Interviewer: How does a small protein grip a surface made largely of greasy side chains, with arginines scattered among them? That is the problem at this site on a bacterial ubiquinone biosynthesis O-methyltransferase.

The target sequence: MSDTVDNPFFARLWTAMSAREPESLRRLRRENLAGLSGRVLEVGAGTGTNFEFYPDTVTEVVAVEPEHRLAVLAERAASSAPIPVTVETETVEKFLDGGQFDAVVCSLVLCSVDNPEQVVGQLFSVLHPGGELRYLEHIAGAGARARLQRFADATFWPRLLGNCHTHRHTEATIVGAGFQVTGARRDWTFPAWVPLPVAEFAIGVAIKPA

The starting minibinder, of 64 residues: SIFTKEDKEKMLQYAKLYAAVVPNDPNAVRIGNRAISILERLIDGDDDDEEEDELIRLFIYMVL

Predicted complex (target, then binder):
């Protein structure tokens, strides 16, 4: 996160909300992680809400969470996970020289990074050829929703919600980094007519070409 | 309570904006107004675990 965004309030709010995560979002996480195998890098682990959903074919997860209050909770979640999970408080850059991964997982994190193109480029570089990016992200809508998103992003949303920006073209950023999106869909936790900045999610798989 | 008084004041500001920004959805207005009502009690009074739990669920609705 940028040095202007570290907000203890966000860590407390996210902790409270993630402890009560709706079944609709839990089902999306379960779907998004199904079929993964090998060594996985998870970016922005938060409180570790994904860890219970990793399949047995995953040999290990390296989970990055630079916010130390959240990282403590992620470490507790890691101790109960069905597969080995190691929580790291450093950024993805630590792994550019050493680690190669079969998959990368981004769940509700790319909205909060200052430079999503740079981060996604780094994720591309840490994957084996043929490796996967699994993403579950808030996305830019169209029409009136896009106007609401831009207003929220310019005013209160990033300050309240950990630098989160609701109006991002995340799949275009993923393609621009060299990924091939091979399975993508949209879903909503609320009806599409509900005028929320974050009601719509993109859920997908993108492949680093062989 | 996990939240400081300052946290609750920020949450109150957000709930008021939420209720004002989505005026044509009566469910959004009800949820925002319920969150405002709870926050005004929690800021001025004793913590209440059931109201705090409801508040968090309302915030899940408003931000996720």
């Amino acid at each position: 996160m940028s040095d202007t965004v570290d907000n203890p309030f966000f860590a407390r709010l996210w902790t409270a909300m993630s402890a009560r995560e709706p079944e609709s979002l839990r089902r999306l996480r379960r779907e998004n992680l199904a079929g993964l195998s090998g060594r996985v890098l998870e970016v922005g682990a938060g409180t570790g809400t994904n860890f219970e959903f990793y399949p047995d074919t995953v040999t290990e997860v390296v989970a990055v969470e630079p916010e130390h209050r959240l990282a403590v909770l992620a470490e507790r979640a890691a101790s109960s996970a069905p597969i080995p999970v190691t929580v790291e408080t450093e950024t993805v850059e630590k792994f550019l020289d050493g680690g190669q991964f079969d998959a990368v997982v981004c769940s509700l994190v790319l909205c909060s990074v200052d430079n999503p193109e740079q981060v996604v480029g780094q994720l591309f570089s840490v994957l084996h050829p043929g490796g996967e990016l699994r993403y579950l992200e808030h996305i830019a809508g169209a029409g009136a929703r896009a106007r609401l998103q831009r207003f929220a992003d310019a005013t209160f949303w990033p300050r309240l919600l950990g630098n989160c920006h609701t109006h991002r073209h995340t799949e275009a950023t993923i393609v621009g980094a060299g990924f091939q999106v091979t399975g993508a869909r949209r879903d909503w936790t609320f009806p599409a007519w509900v005028p929320l900045p974050v009601a719509e999610f993109a859920i997908g798989v993108a492949i680093k070409p062989a | 309570s996990i939240f400081t008084k300052e946290d609750k004041e920020k949450m109150l500001q957000y709930a008021k904006l939420y209720a004002a920004v989505v005026p044509n959805d009566p469910n959004a207005v009800r949820i925002g107004n319920r969150a405002i009502s709870i926050l005004e009690r929690l800021i001025d009074g004793d913590d209440d675990d059931e109201e705090e739990d409801e508040l968090i669920r309302l915030f899940i609705y408003m931000v996720l």

Designer: It begins with its first and third helices against that surface, and with salt bridges from its D7 and D53 to the target's R12 and R20. All structures and outcomes here are computed predictions, untested by experiment. Each variant is built on, and compared with, the best design so far, the template.

Interviewer: What happens with D7→E + N24→D + I56→L + Y61→F in the binder?

Designer: It ranks far worse, so the starting design stays. Originally, D7 pairs with target R12, I56 lies against target A16, M17 and R20, and Y61 meets target F190, while N24 has no regular partner. The mutations look conservative, yet the model cannot place this variant reliably, and none can be singled out.

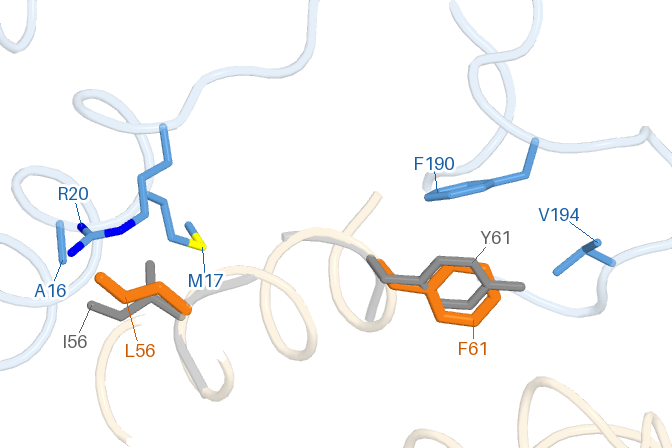
I56→L + Y61→F overlaid on the earlier pose near target A16, M17, R20 and F190, with old side chains gray, new ones orange and target residues blue. Only one of the repeated predictions is pictured each time, with dashes for its possible hydrogen bonds; the text follows the consensus of the predictions, so the two can differ.

Interviewer: And L17→S + N27→V?

Designer: This pair is more likely to bind, by the model, and becomes the template. Serine in the first helix keeps leucine's contact with target F156. In the second helix, valine grazes target F190, where asparagine had no lasting contact. Those small differences leave the gain largely unexplained.

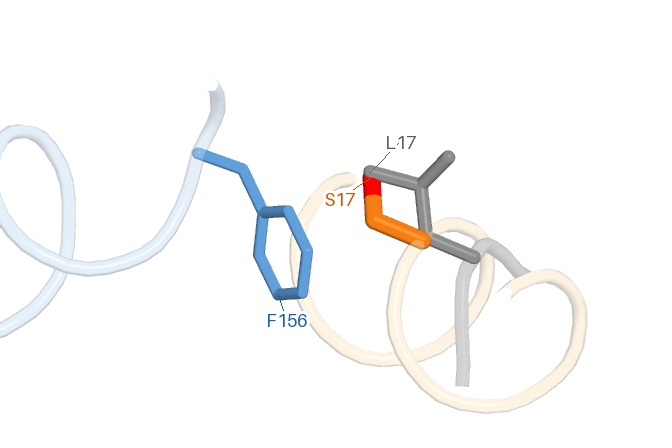
L17→S beside target F156.

Interviewer: What about Y14→W + V27→T?

Designer: The ranking hardly moves, and the template stays. Tryptophan meets the same target residues as tyrosine, F156, W157, L160 and L161, so the larger ring finds no new partner. Threonine gives up the faint touch on target F190.

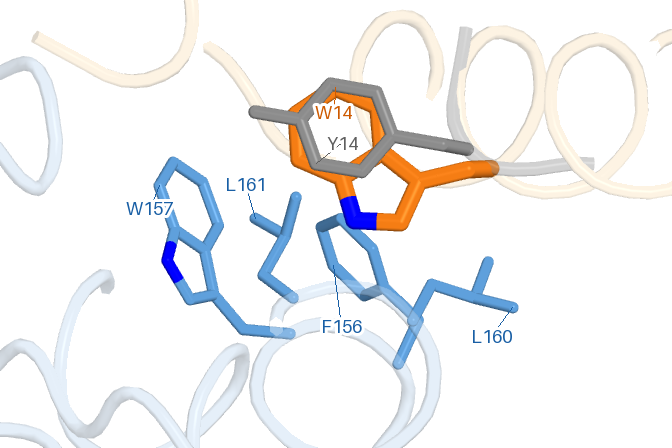
Y14→W among target F156, W157, L160 and L161.

Interviewer: How does K10→I + V22→W + I60→M + L64→T fare?

Designer: Far worse in the ranking. The binder shifts, its residue 22 moving from target L196 to R147, and its first helix loses contacts with target F156. Isoleucine 10 adds target W157, but methionine 60 loses target P22, and threonine 64 leaves target W14 and M17. Giving up those nonpolar contacts may contribute.

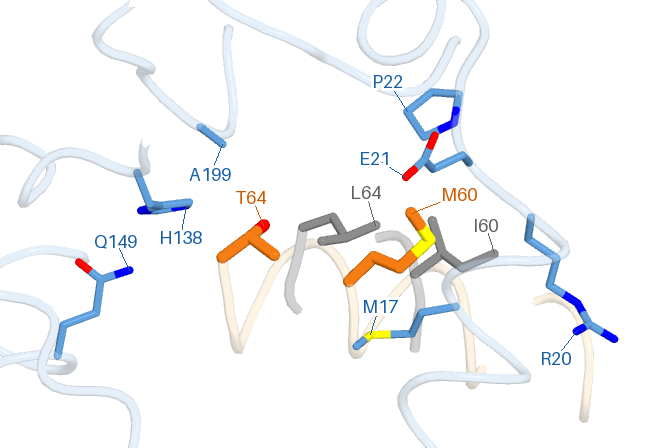
L64→T + I60→M near target M17, R20, P22, H138 and A199.

Interviewer: Suppose the mutations are K10→L + V22→M + I60→Y + V63→I.

Designer: That ranks worse, again with a shifted pose. Leucine 10 keeps target F9, while methionine 22 trades target L196 for A144. Tyrosine 60 hydrogen-bonds to the backbone of target M17 but loses R20, and isoleucine 63 swaps target M17 for W157. The bulkier third helix may not fit the old position.

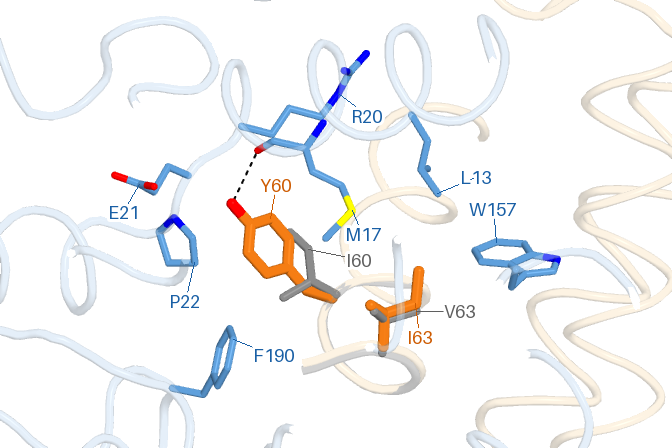
I60→Y + V63→I, with the old binder overlaid on the new pose, near target M17, R20, P22 and W157.

Interviewer: What does Y14→I do alone?

Designer: By the model, it makes the binder more likely to bind, and it is carried forward. Isoleucine releases target F156 and W157, keeps L160 and L161, and picks up F9. Meanwhile binder V63 reaches target W157, and binder L64 reaches target L25. A compact, branched side chain seems to let the surfaces settle together better than either aromatic ring does.

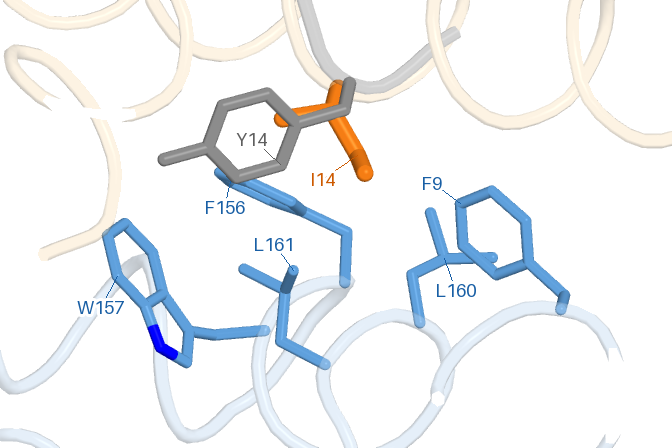
Y14→I among target F9, F156, W157, L160 and L161.

Interviewer: Take Y18→F + I56→V + M62→E + V63→A.

Designer: It ranks far worse. Phenylalanine 18 exchanges several glancing contacts for a firmer one with target L196, and valine 56 keeps the same partners. Alanine 63, however, loses target M17 and W157, holding only L161, while glutamate 62 puts a charge beside nonpolar target W157 and V198. Either of these could be costly.

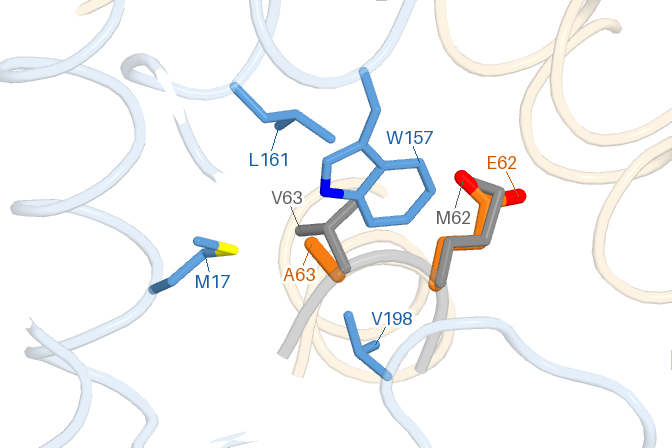
V63→A + M62→E near target M17, W157, L161 and V198.

Interviewer: And changing the charges, with R57→D + L64→K?

Designer: The ranking is about level, so neither is kept. Aspartate turns a slight contact with target R20 into a salt bridge. Lysine retains target W14, pairs with target E21 and hydrogen-bonds to target S18, but approaches the positive target R29. That repulsion, and the cost of stripping water from charges, may cancel the gains.

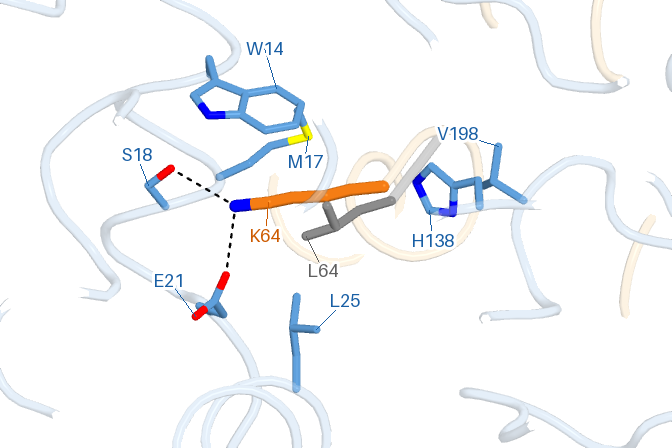
L64→K near target W14, M17, S18, E21 and H138.

Interviewer: What comes of V21→W + D25→L?

Designer: No real change in rank, and the template stands. Tryptophan touches target L148 and F151, as valine already does. Leucine extends the binder loop's contact from target P195 to V194 and L196, but binder I31 loses target F190. The extra hydrophobic bulk brings no apparent net benefit.

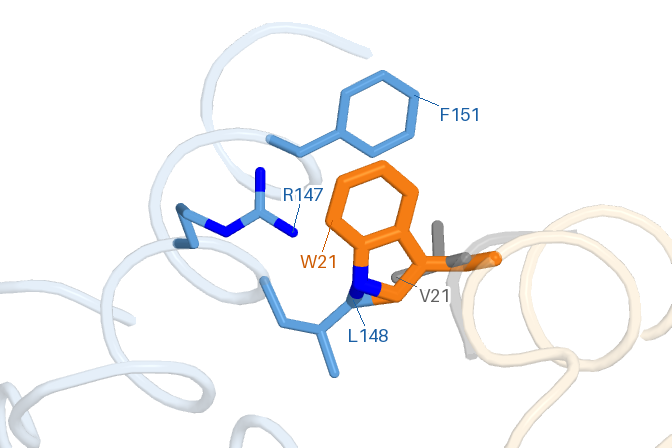
V21→W beside target R147, L148 and F151.

Interviewer: How about K10→I + I14→T + S17→T + Y61→W?

Designer: The model finds it far less likely to bind. Residues 10 and 17 keep their partners, but threonine 14 loses target F9 and L161, and tryptophan 61 leaves target F190 for L196. A smaller, polar residue at 14 plausibly suits that greasy patch poorly, though it is not tested alone.

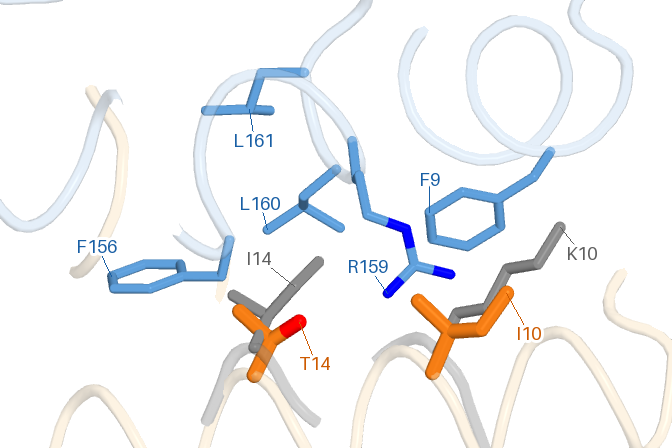
I14→T + K10→I near target F9, L160 and L161.

Interviewer: Consider I2→W + Y18→W.

Designer: It ranks much like the template, which stays. At the binder's N-terminus, tryptophan moves from target R12 to T15, A16 and A19, and binder F3 also loses R12. Tryptophan 18 presses on target W157 and L196, which tyrosine only skims. Gains and losses may balance.

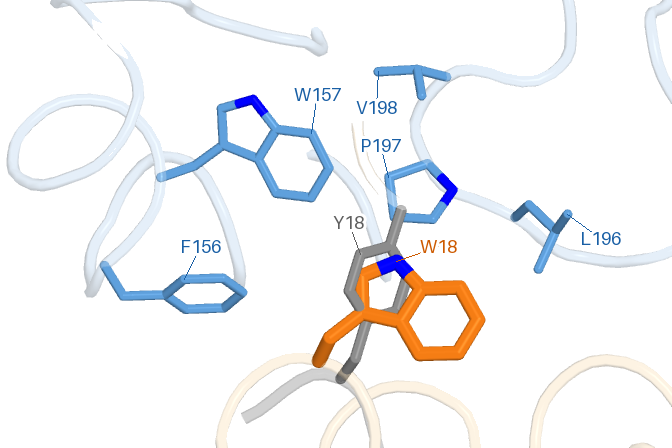
Y18→W near target F156, W157, L196 and P197.

Interviewer: What of I2→M + F3→W + D25→R + I60→V?

Designer: That variant ranks worse. The N-terminal residues keep their partners, but arginine 25 leaves target P195, the shorter valine 60 no longer reaches target R20, and binder Y61 loses target F190. Those losses offer a possible explanation.

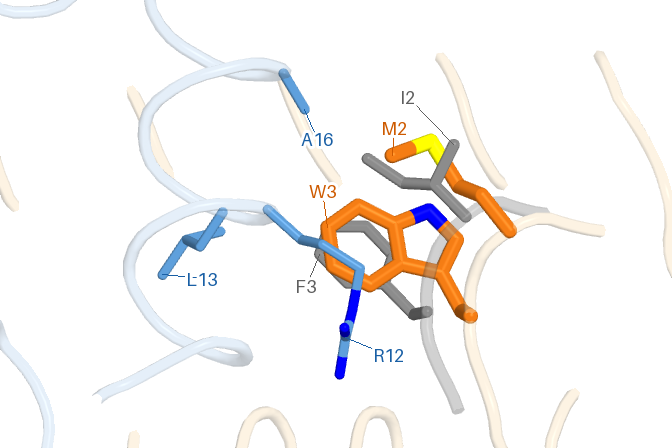
F3→W + I2→M beside target R12, L13 and A16.

Interviewer: And F3→W + V21→P + I60→V + M62→A?

Designer: Here the rank falls a long way. Tryptophan 3 again keeps its partners, valine 60 again misses target R20, and alanine 62 brushes the same residues as methionine. Proline 21 loses target L148 and F151. Lacking a backbone amide hydrogen, it may also disturb the end of the first helix.

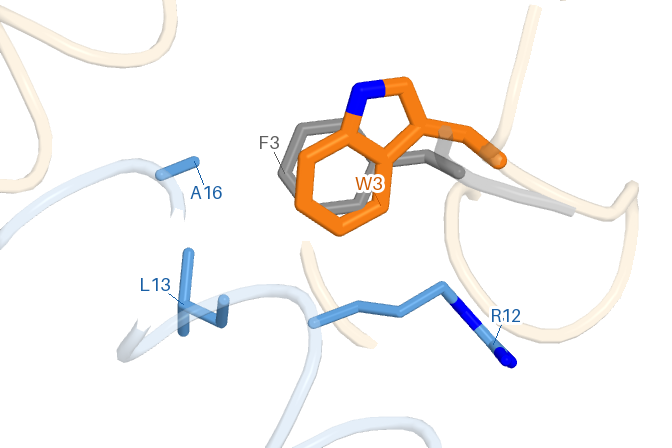
F3→W against target R12, L13 and A16.

Interviewer: Where does Q13→E + D25→T + I56→L + L64→I land?

Designer: It ranks better and becomes the template. Glutamate 13 keeps glutamine's contact with target L160 and adds a salt bridge to target R159. Isoleucine 64 holds target W14 and exchanges target L25 for M17, which leucine 56 releases. Threonine 25 only skims the target loop around P195. The charge pair is an appealing explanation, but the mutations share the credit.

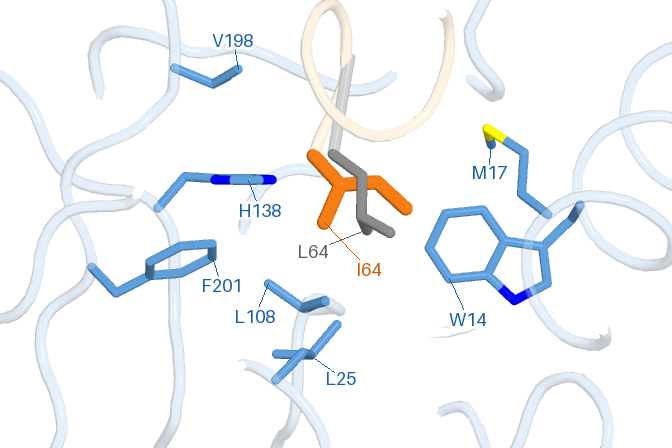
L64→I near target W14, M17 and L25.

Interviewer: What is the effect of D7→Q?

Designer: The binder is less likely to bind, by the model. Glutamine still touches target F9 but, being neutral, cannot keep the salt bridge to target R12. Binder I2 gains a backbone hydrogen bond to R12, which apparently does not compensate. As a lone mutation, this suggests that the charge matters.

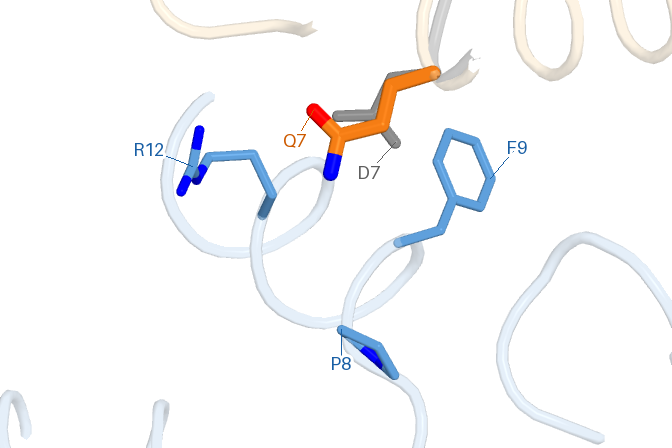
D7→Q beside target P8, F9 and R12.

Interviewer: What about Y18→R + T25→V + V63→L + I64→P?

Designer: It ranks far below the template. Arginine 18 loses target W157 and brings a charge to an aromatic patch, while valine 25 drifts off the target loop. Leucine 63 keeps its partners, but proline 64 abandons target W14 and M17 for H138 and W157. The losses at 18 and 64 are plausible causes.

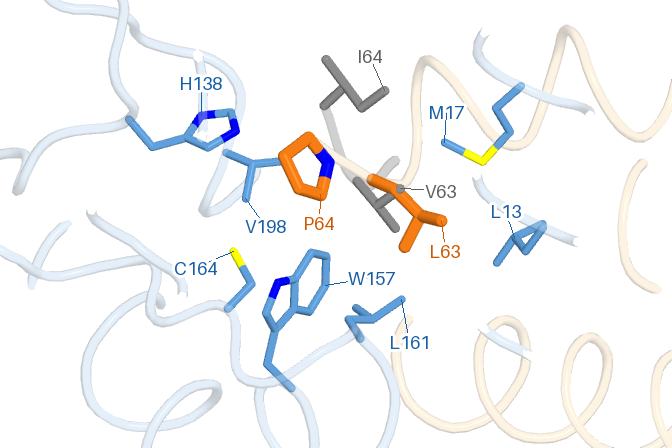
I64→P + V63→L near target M17, H138, W157 and L161.

Interviewer: And D7→S + Y18→N + L56→A + M62→V?

Designer: Far worse in rank, with no dependable placement on the target. In the template, D7 pairs with target R12, Y18 rests on target W157, L56 covers target A16 and R20, and M62 grazes target V198. Removing a charge and shrinking several side chains together probably takes away too much.

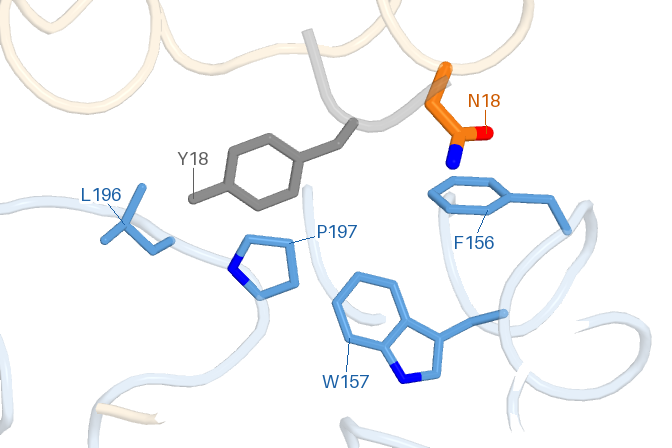
Y18→N overlaid on the earlier pose near target F156, W157, L196 and P197.

Interviewer: Which design comes out best overall?

Designer: The one carrying Q13→E + Y14→I + L17→S + D25→T + N27→V + I56→L + L64→I. It ranks far better than the start, and its predicted interface is confident.

Its sequence: SIFTKEDKEKMLEIAKSYAAVVPNTPVAVRIGNRAISILERLIDGDDDDEEEDELLRLFIYMVI

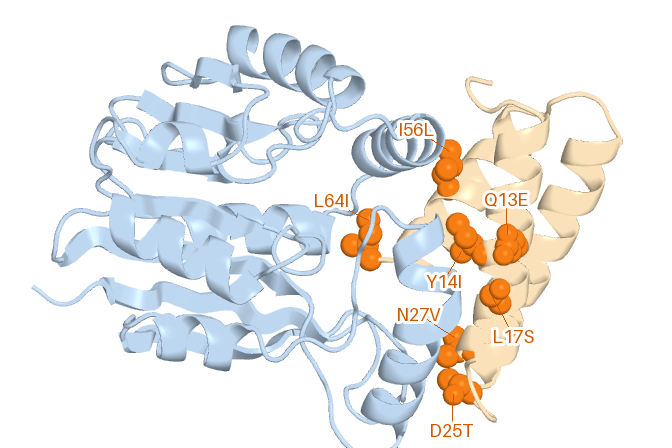
The final complex, with the target pale blue, the binder pale orange and side chains that differ from the start as orange spheres.

Interviewer: What does this target want from a binder?

Designer: The predictions favor a close-fitting hydrophobic face with acids placed at the target's arginines. Single mutations give the clearest evidence: isoleucine at binder 14, against target F9, L160 and L161, and aspartate at binder 7, opposite target R12. Binder E13 and D53 likewise pair with target R159 and R20.

Less directly, they favor medium aliphatic side chains at binder 21, against target L148 and F151, and at 56, 60, 63 and 64, along the target surface around W14, M17 and R20. Aromatics at binder 3, 18 and 61 cover target L13, W157 and F190, respectively.

Added tryptophans bring no predicted gain. The rankings argue against neutralizing binder 7 and, tentatively because mutations come in groups, against proline at 21 or 64, shrinking 60 or 63, and polar replacements at 14 or 18.